# Shaping a minibinder for a replication termination protein

A tyrosine projects from a helix of the replication termination protein of Bacillus vallismortis, and all three helices of a 70-residue minibinder gather around it.

Target sequence: MKEEKRSSTGFLVKQRAFLKLYMITMTEQERLYGLKLLEVLRSEFKEIGFKPNHTEVYRSLHELLDDGILKQIKVKKEGAKLQEVVLYQFKDYEAAKLYKKQLKVELDRCKKLIEKALSDNF

Starting binder: QEPNPLAKEMLQFYADVLENGEASEDDVEDAAEFVEYLEKSKDPGERAAYPLAKKYLRQLKAQYAELQAQ

The predicted pose of the binder on its target:
């Protein structure tokens, strides 16, 4: 992996990177099913006033599939013989771990920027 | 030409909302944004999803409006 600073010269982390973090974590927890993720994320961020966009969630998940980080598995829902759901699993967990590690560096930087602004001006 | 698997999942989501009969303002907004994204896409699997997504958006709007009138 390239060690160049890929952290945004912009102000904050991109929404899709933020969403991918949650998708990877939910996959680690075996909780990433279909697009119900949208409702989970909207619930988690409601009190902060962030409403994840459906299309950005689609794009984030599509990128994780295209990059070979995740794969789709069709599973039968227990007790529902004709229902199938899509479960997401790791195709390349090492790549997922590296993604999270790199994103943490960017998140830590963003946190410091915000904390400094709050400390200096309030 | 078929929608890609994830686009099919998005379409199925809206189909399920319509079947349930409880379209929300969020569902309409989400579908509208997705239709706009698909309209501009050059990916064949995404382009294949556009006509049906447009149809679902019209149906979601109509269902939402009908529920508001109740």
């Amino acid at each position: 992996m390239k060690e160049e600073k890929r952290s945004s010269t912009g102000f904050l982390v991109k929404q899709r990177a933020f969403l991918k973090l949650y998708m990877i974590t939910m996959t680690e927890q075996e909780r990433l099913y279909g697009l119900k993720l949208l409702e989970v994320l909207r619930s988690e961020f409601k009190e902060i006033g962030f409403k994840p966009n459906h299309t950005e969630v689609y794009r984030s998940l599509h990128e994780l599939l295209d990059d070979g980080i995740l794969k789709q598995i069709k599973v039968k829902k227990e007790g529902a013989k004709l229902q199938e759901v899509v479960l997401y699993q790791f195709k390349d967990y090492e790549a997922a771990k590296l993604y999270k590690k790199q994103l943490k560096v960017e998140l830590d930087r963003c946190k410091k920027l915000i904390e400094k602004a709050l400390s200096d001006n309030f | 030409q078929e929608p890609n698997p994830l686009a099919k999942e998005m379409l199925q989501f809206y189909a399920d909302v319509l079947e349930n009969g409880e379209a929300s303002e969020d569902d309409v907004e989400d579908a509208a944004e997705f239709v706009e994204y698909l309209e501009k896409s050059k990916d064949p699997g995404e382009r294949a999803a556009y006509p049906l997504a447009k149809k679902y958006l019209r149906q979601l709007k109509a269902q939402y409006a009908e529920l508001q009138a109740q």

The structures here are computed, so read every effect on binding as a prediction rather than a measurement. Each round makes one mutation in the parent, the best binder so far, and only an improvement is carried forward.

## Around target H54 and Y58

True or false: A7V would boost the binder's predicted affinity. False; it goes down. Binder A7, in helix 1, only grazes the central tyrosine, target Y58, whereas valine packs against it. However, binder Y14 loses its hydrogen bond to target H54, and binder D30 its salt bridge to target R42. The added bulk may shift the binder on the site.

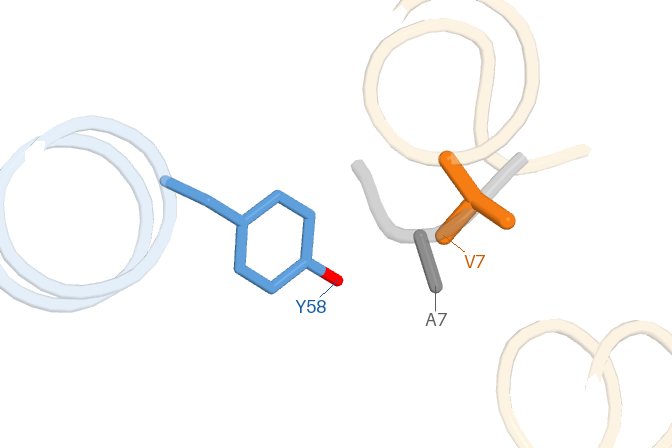
A7V beside target Y58, with the old side chain gray, the new one orange and the target blue. In every panel, a dashed line is a polar contact in that particular model; a bond that most other predictions lack is treated as absent in the text.

Weaker or stronger: the binder with D30Y? Weaker, by prediction. The aspartate in helix 2 pairs with target R42 and rests on H54. Tyrosine lies against target K51, N53 and H54 and hydrogen-bonds to the K51 backbone, but this apparently cannot make up for losing a compact, charged side chain.

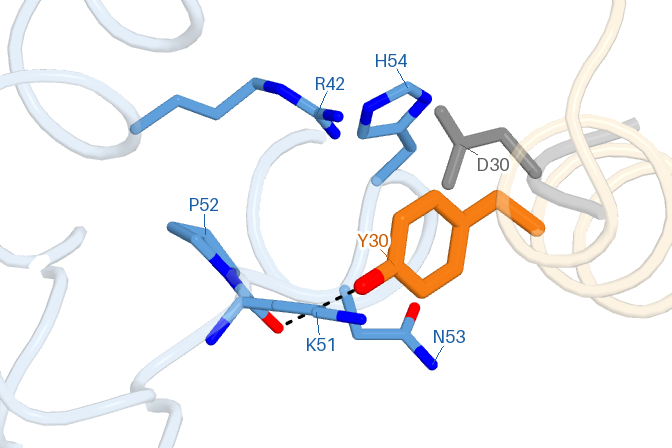
D30Y with target R42, K51, N53 and H54.

Is Y37E favourable or unfavourable for binding? Neither; it looks neutral in the model. The tyrosine in helix 2 spreads over target T55, Y58 and R59. Glutamate keeps only R59 but forms a salt bridge with it, so charge pairing may offset the lost packing.

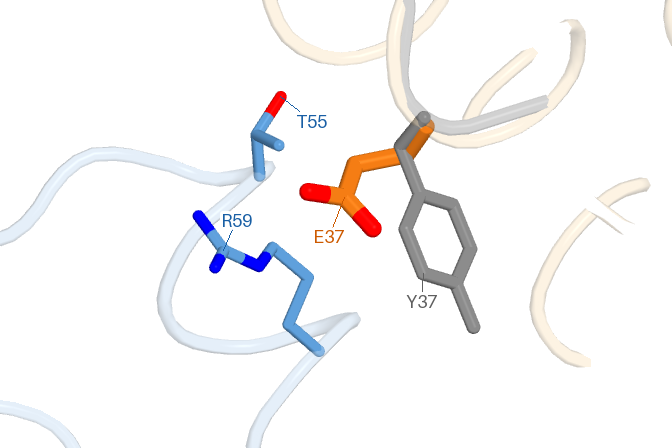
Y37E near target T55 and R59, with the old binder laid onto the new pose.

What is the expected binding outcome of Y14T? Probably diminished binding. Binder Y14 reaches from helix 1 to pack against and hydrogen-bond with target H54. The shorter threonine makes no lasting contact, and binder F13 also leaves H54, which suggests that this histidine needs some aromatic cover.

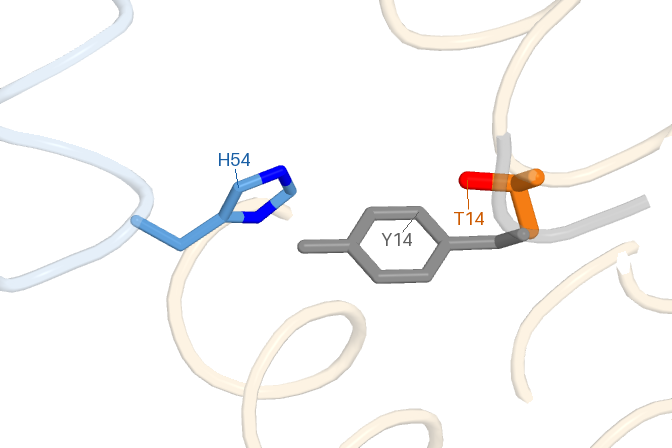
Y14T beside target H54.

True or false: D30E would raise the computed affinity. False; affinity falls. Glutamate keeps the salt bridge to target R42, touches N53 and hydrogen-bonds to H54, while binder Y14 loses its own bond to that histidine. Since the charge is unchanged, the extra length is the likely problem.

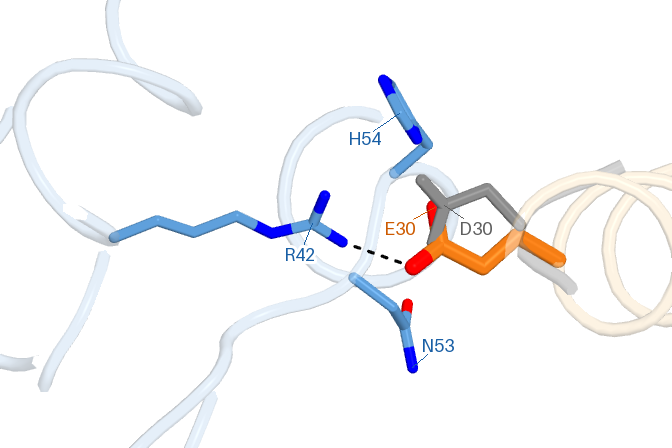
D30E with target R42, N53 and H54.

## The target's strands and the flanks of Y58

Weaker or stronger: the binder with P5E? Stronger, the model predicts, and E5 joins the parent. Proline, at the start of helix 1, hardly reaches target Q72. Glutamate packs against target Q72 and K74 and forms a salt bridge with the lysine, a plausible source of the gain.

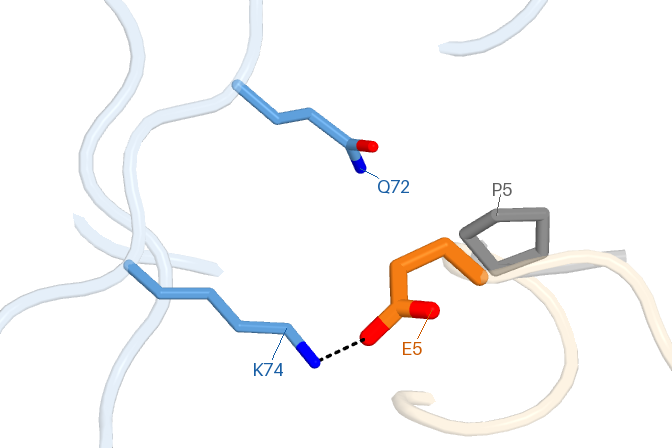
P5E beside target Q72 and K74.

Is E46D favourable or unfavourable for binding? Neither; the prediction is neutral, so E46 stays. Both acids, in helix 3, touch and hydrogen-bond to target Y58. Aspartate adds a hydrogen bond to target H62, but binder L6 loses contact with that histidine, perhaps cancelling the benefit.

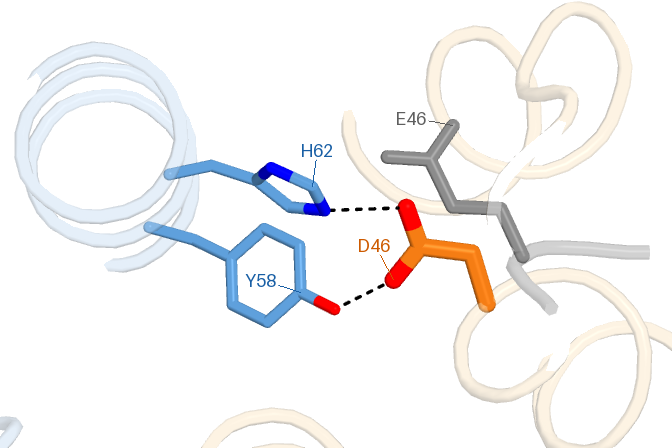
E46D with target Y58 and H62.

What is the expected binding outcome of A7Y? Probably much diminished binding. Despite its size, tyrosine only brushes target Y58, as alanine does. Binder L6 leaves target H62, and binder E5 ends up near the like-charged target E84. Taken with A7V, this suggests that position 7 has little room.

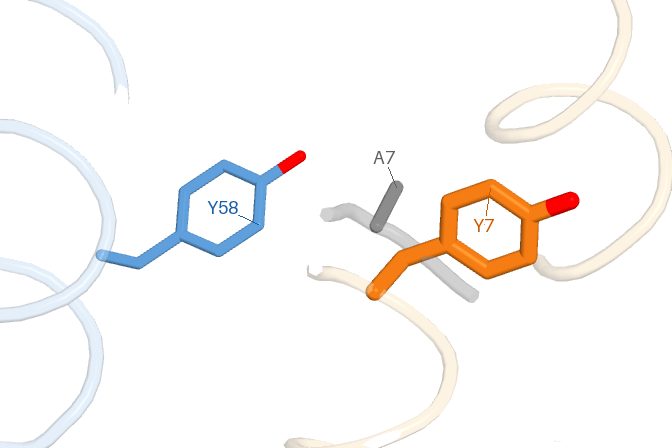
A7Y beside target Y58.

## Helix 1 against the target's hydrophobic patch

True or false: F13I would boost predicted affinity. False; it stays level. Binder F13 rests on target L35 and H54, while isoleucine keeps only L35. Binder L6 gains contact with that leucine too, which may compensate.

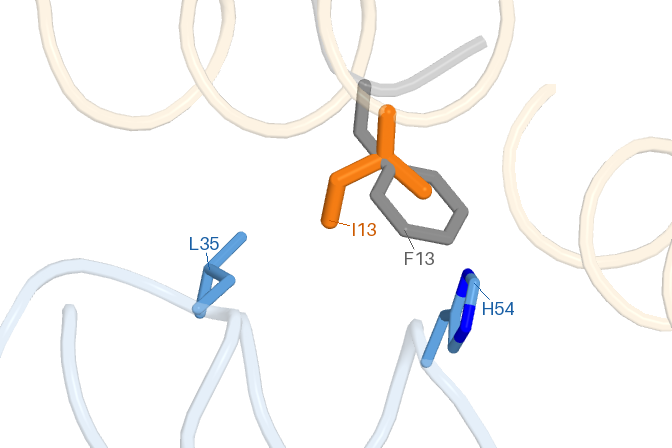
F13I with target L35 and H54.

Weaker or stronger: the binder with L6A? Far weaker, as modelled. Binder L6 nestles among target Y58, L61 and H62, but alanine reaches only Y58. Trimming the side chain probably leaves a largely nonpolar hollow unfilled.

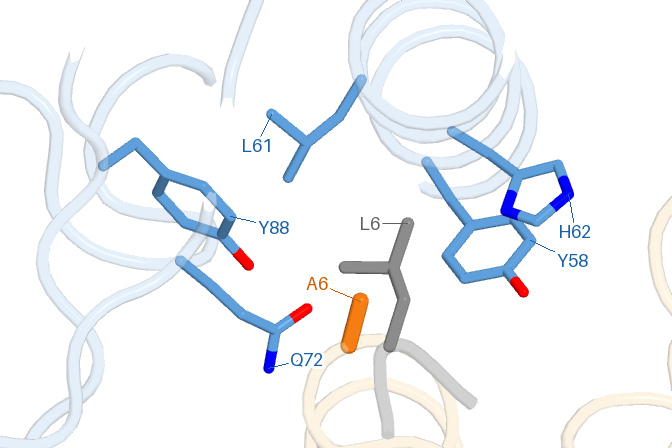
L6A with target Y58, L61 and H62.

Is L6R favourable or unfavourable for predicted binding? Strongly unfavourable. The binder can no longer be placed reliably, so there are no new contacts to read. A long, charged side chain presumably suits the leucine's seat beside target L61 poorly.

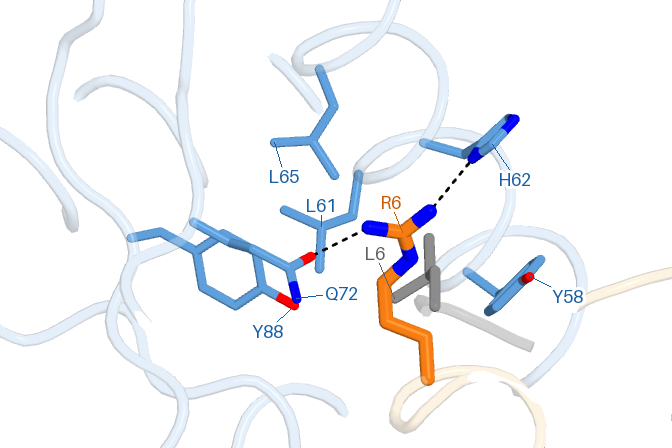
L6R with target Y58, L61, H62 and L65.

## Helix 2 along target K51 to Y58

What is the expected binding outcome of E29W? Probably unchanged binding. Binder E29 forms a salt bridge with target K51, whereas tryptophan finds no regular partner. That bridge seems dispensable, perhaps because binder D26 can pair with the same lysine.

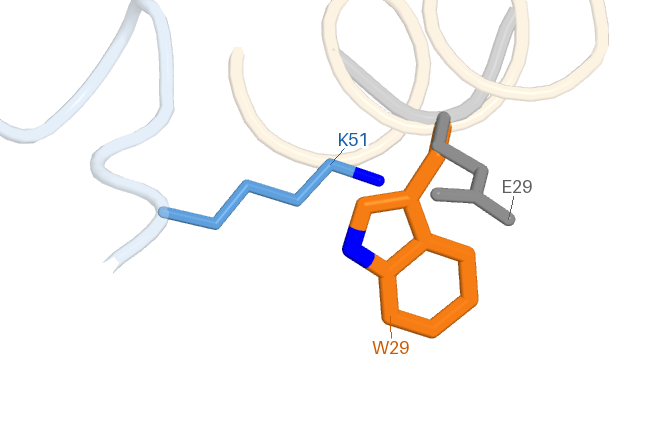
E29W beside target K51.

True or false: F34Q would raise the modelled affinity. True; it goes up, and Q34 joins the parent. Binder F34 leans on target Y58 and hydrogen-bonds to T55 through its backbone. Glutamine packs against both, and binder D30 gains backbone-mediated hydrogen bonds with target H54 and T55. A slimmer, polar side chain may let helix 2 settle better here.

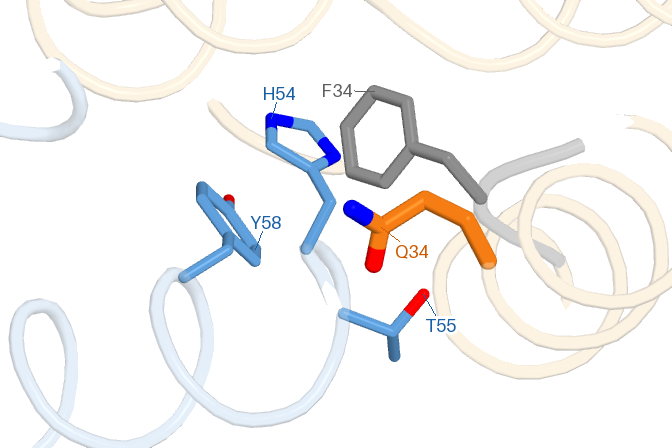
F34Q with target H54, T55 and Y58.

## Across the site, from target L38 to H62

Weaker or stronger: the binder with F13H? Neither, by prediction. In this parent, binder F13 touches target L38 and H54. Histidine keeps only H54, and binder Y14 loses its hold on that residue. The contacts do not explain why these losses cost so little.

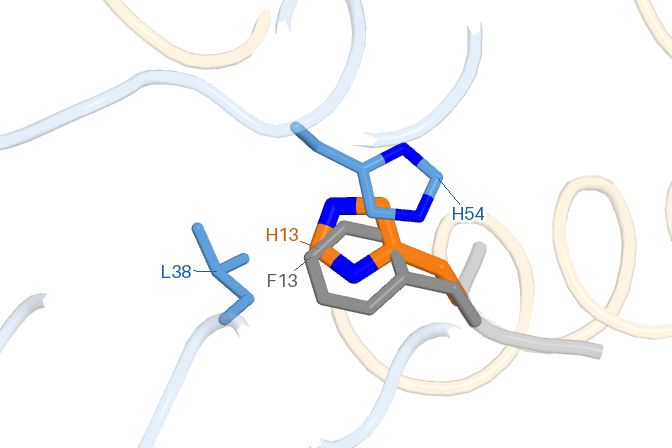
F13H with target L38 and H54.

Is L6Y favourable or unfavourable for binding? Strongly unfavourable in the model. Binder L6 now lies among target L35, Y58, L61, H62 and L65, and with tyrosine no trustworthy arrangement emerges. The ring is probably too bulky for a space that leucine fits closely.

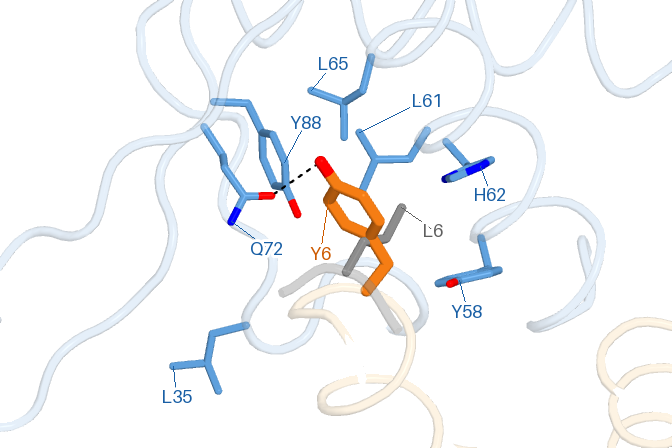
L6Y with target L35, Y58, L61, H62 and L65.

What is the expected binding outcome of Q34V? Probably greatly diminished binding. Glutamine lies against target T55 and Y58, while the valine variant's placement is too uncertain to interpret. Valine is short and branches near the backbone, so it may both lack the reach of glutamine or phenylalanine and unsettle helix 2.

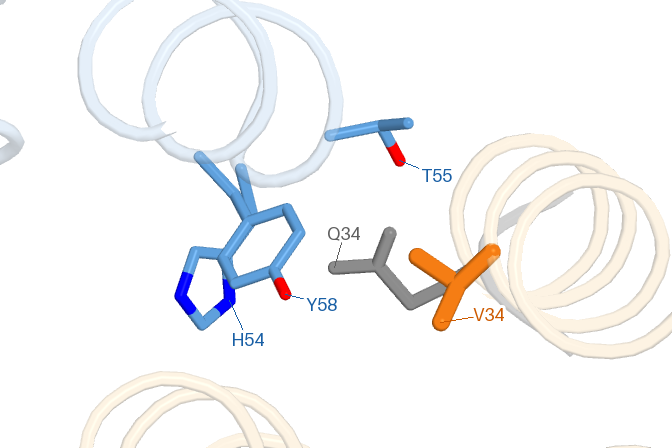
Q34V with target H54, T55 and Y58.

True or false: E46N would boost predicted affinity. True; it rises, and N46 is kept. Asparagine holds the hydrogen bond to target Y58 but gives up glutamate's packing against Y58 and H62. Binder D43 now meets target H62, and the backbone of binder Q34 bonds to target T55. Since the similarly sized aspartate looks neutral in an earlier parent, removing the charge may be what helps.

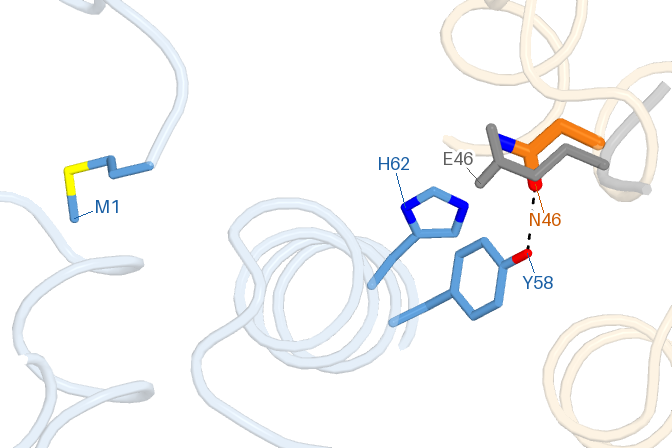
E46N with target Y58 and H62.

## The whole interface

The best design carries P5E+F34Q+E46N and is predicted to bind far better than the start, with a confidently modelled interface.

Final binder: QEPNELAKEMLQFYADVLENGEASEDDVEDAAEQVEYLEKSKDPGNRAAYPLAKKYLRQLKAQYAELQAQ

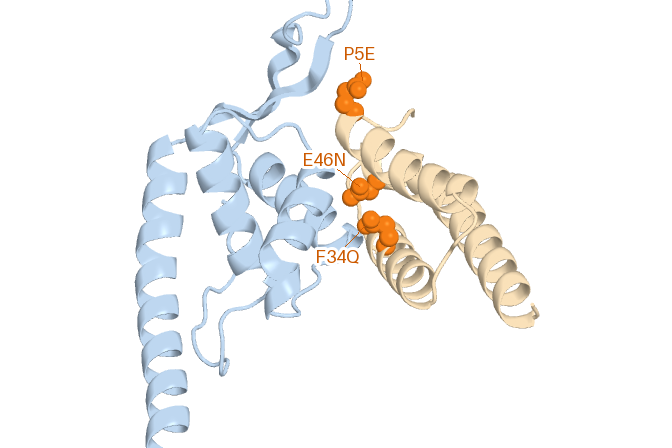
The final complex, with the target pale blue, the binder pale orange and the side chains changed by P5E+F34Q+E46N as orange spheres.

## What this target wants

The predictions favour a closely fitted core around target Y58 and H54. Binder position 6 wants leucine, as alanine, arginine and tyrosine all fare far worse. Position 7 does best as a small alanine, and position 14 prefers tyrosine, which reaches target H54, to threonine. Binder M10, which spans target H54 and Y58, and E9, which bonds to the backbone of target L35, also contribute contacts but are untested.

Around that core, the predictions favour polar side chains of particular lengths: aspartate at binder position 30 against target N53 to T55, glutamine at 34 against target T55 and Y58, and uncharged asparagine at 46 bonding to target Y58. Glutamate at 5 helps when introduced, although its salt bridge to target K74 is not among the final contacts. Binder positions 13, 29 and 37 tolerate the replacements tried, without gain.

To preserve predicted binding, avoid resizing or charging position 6, enlarging 7 or 30, shortening 14, or putting valine at 34.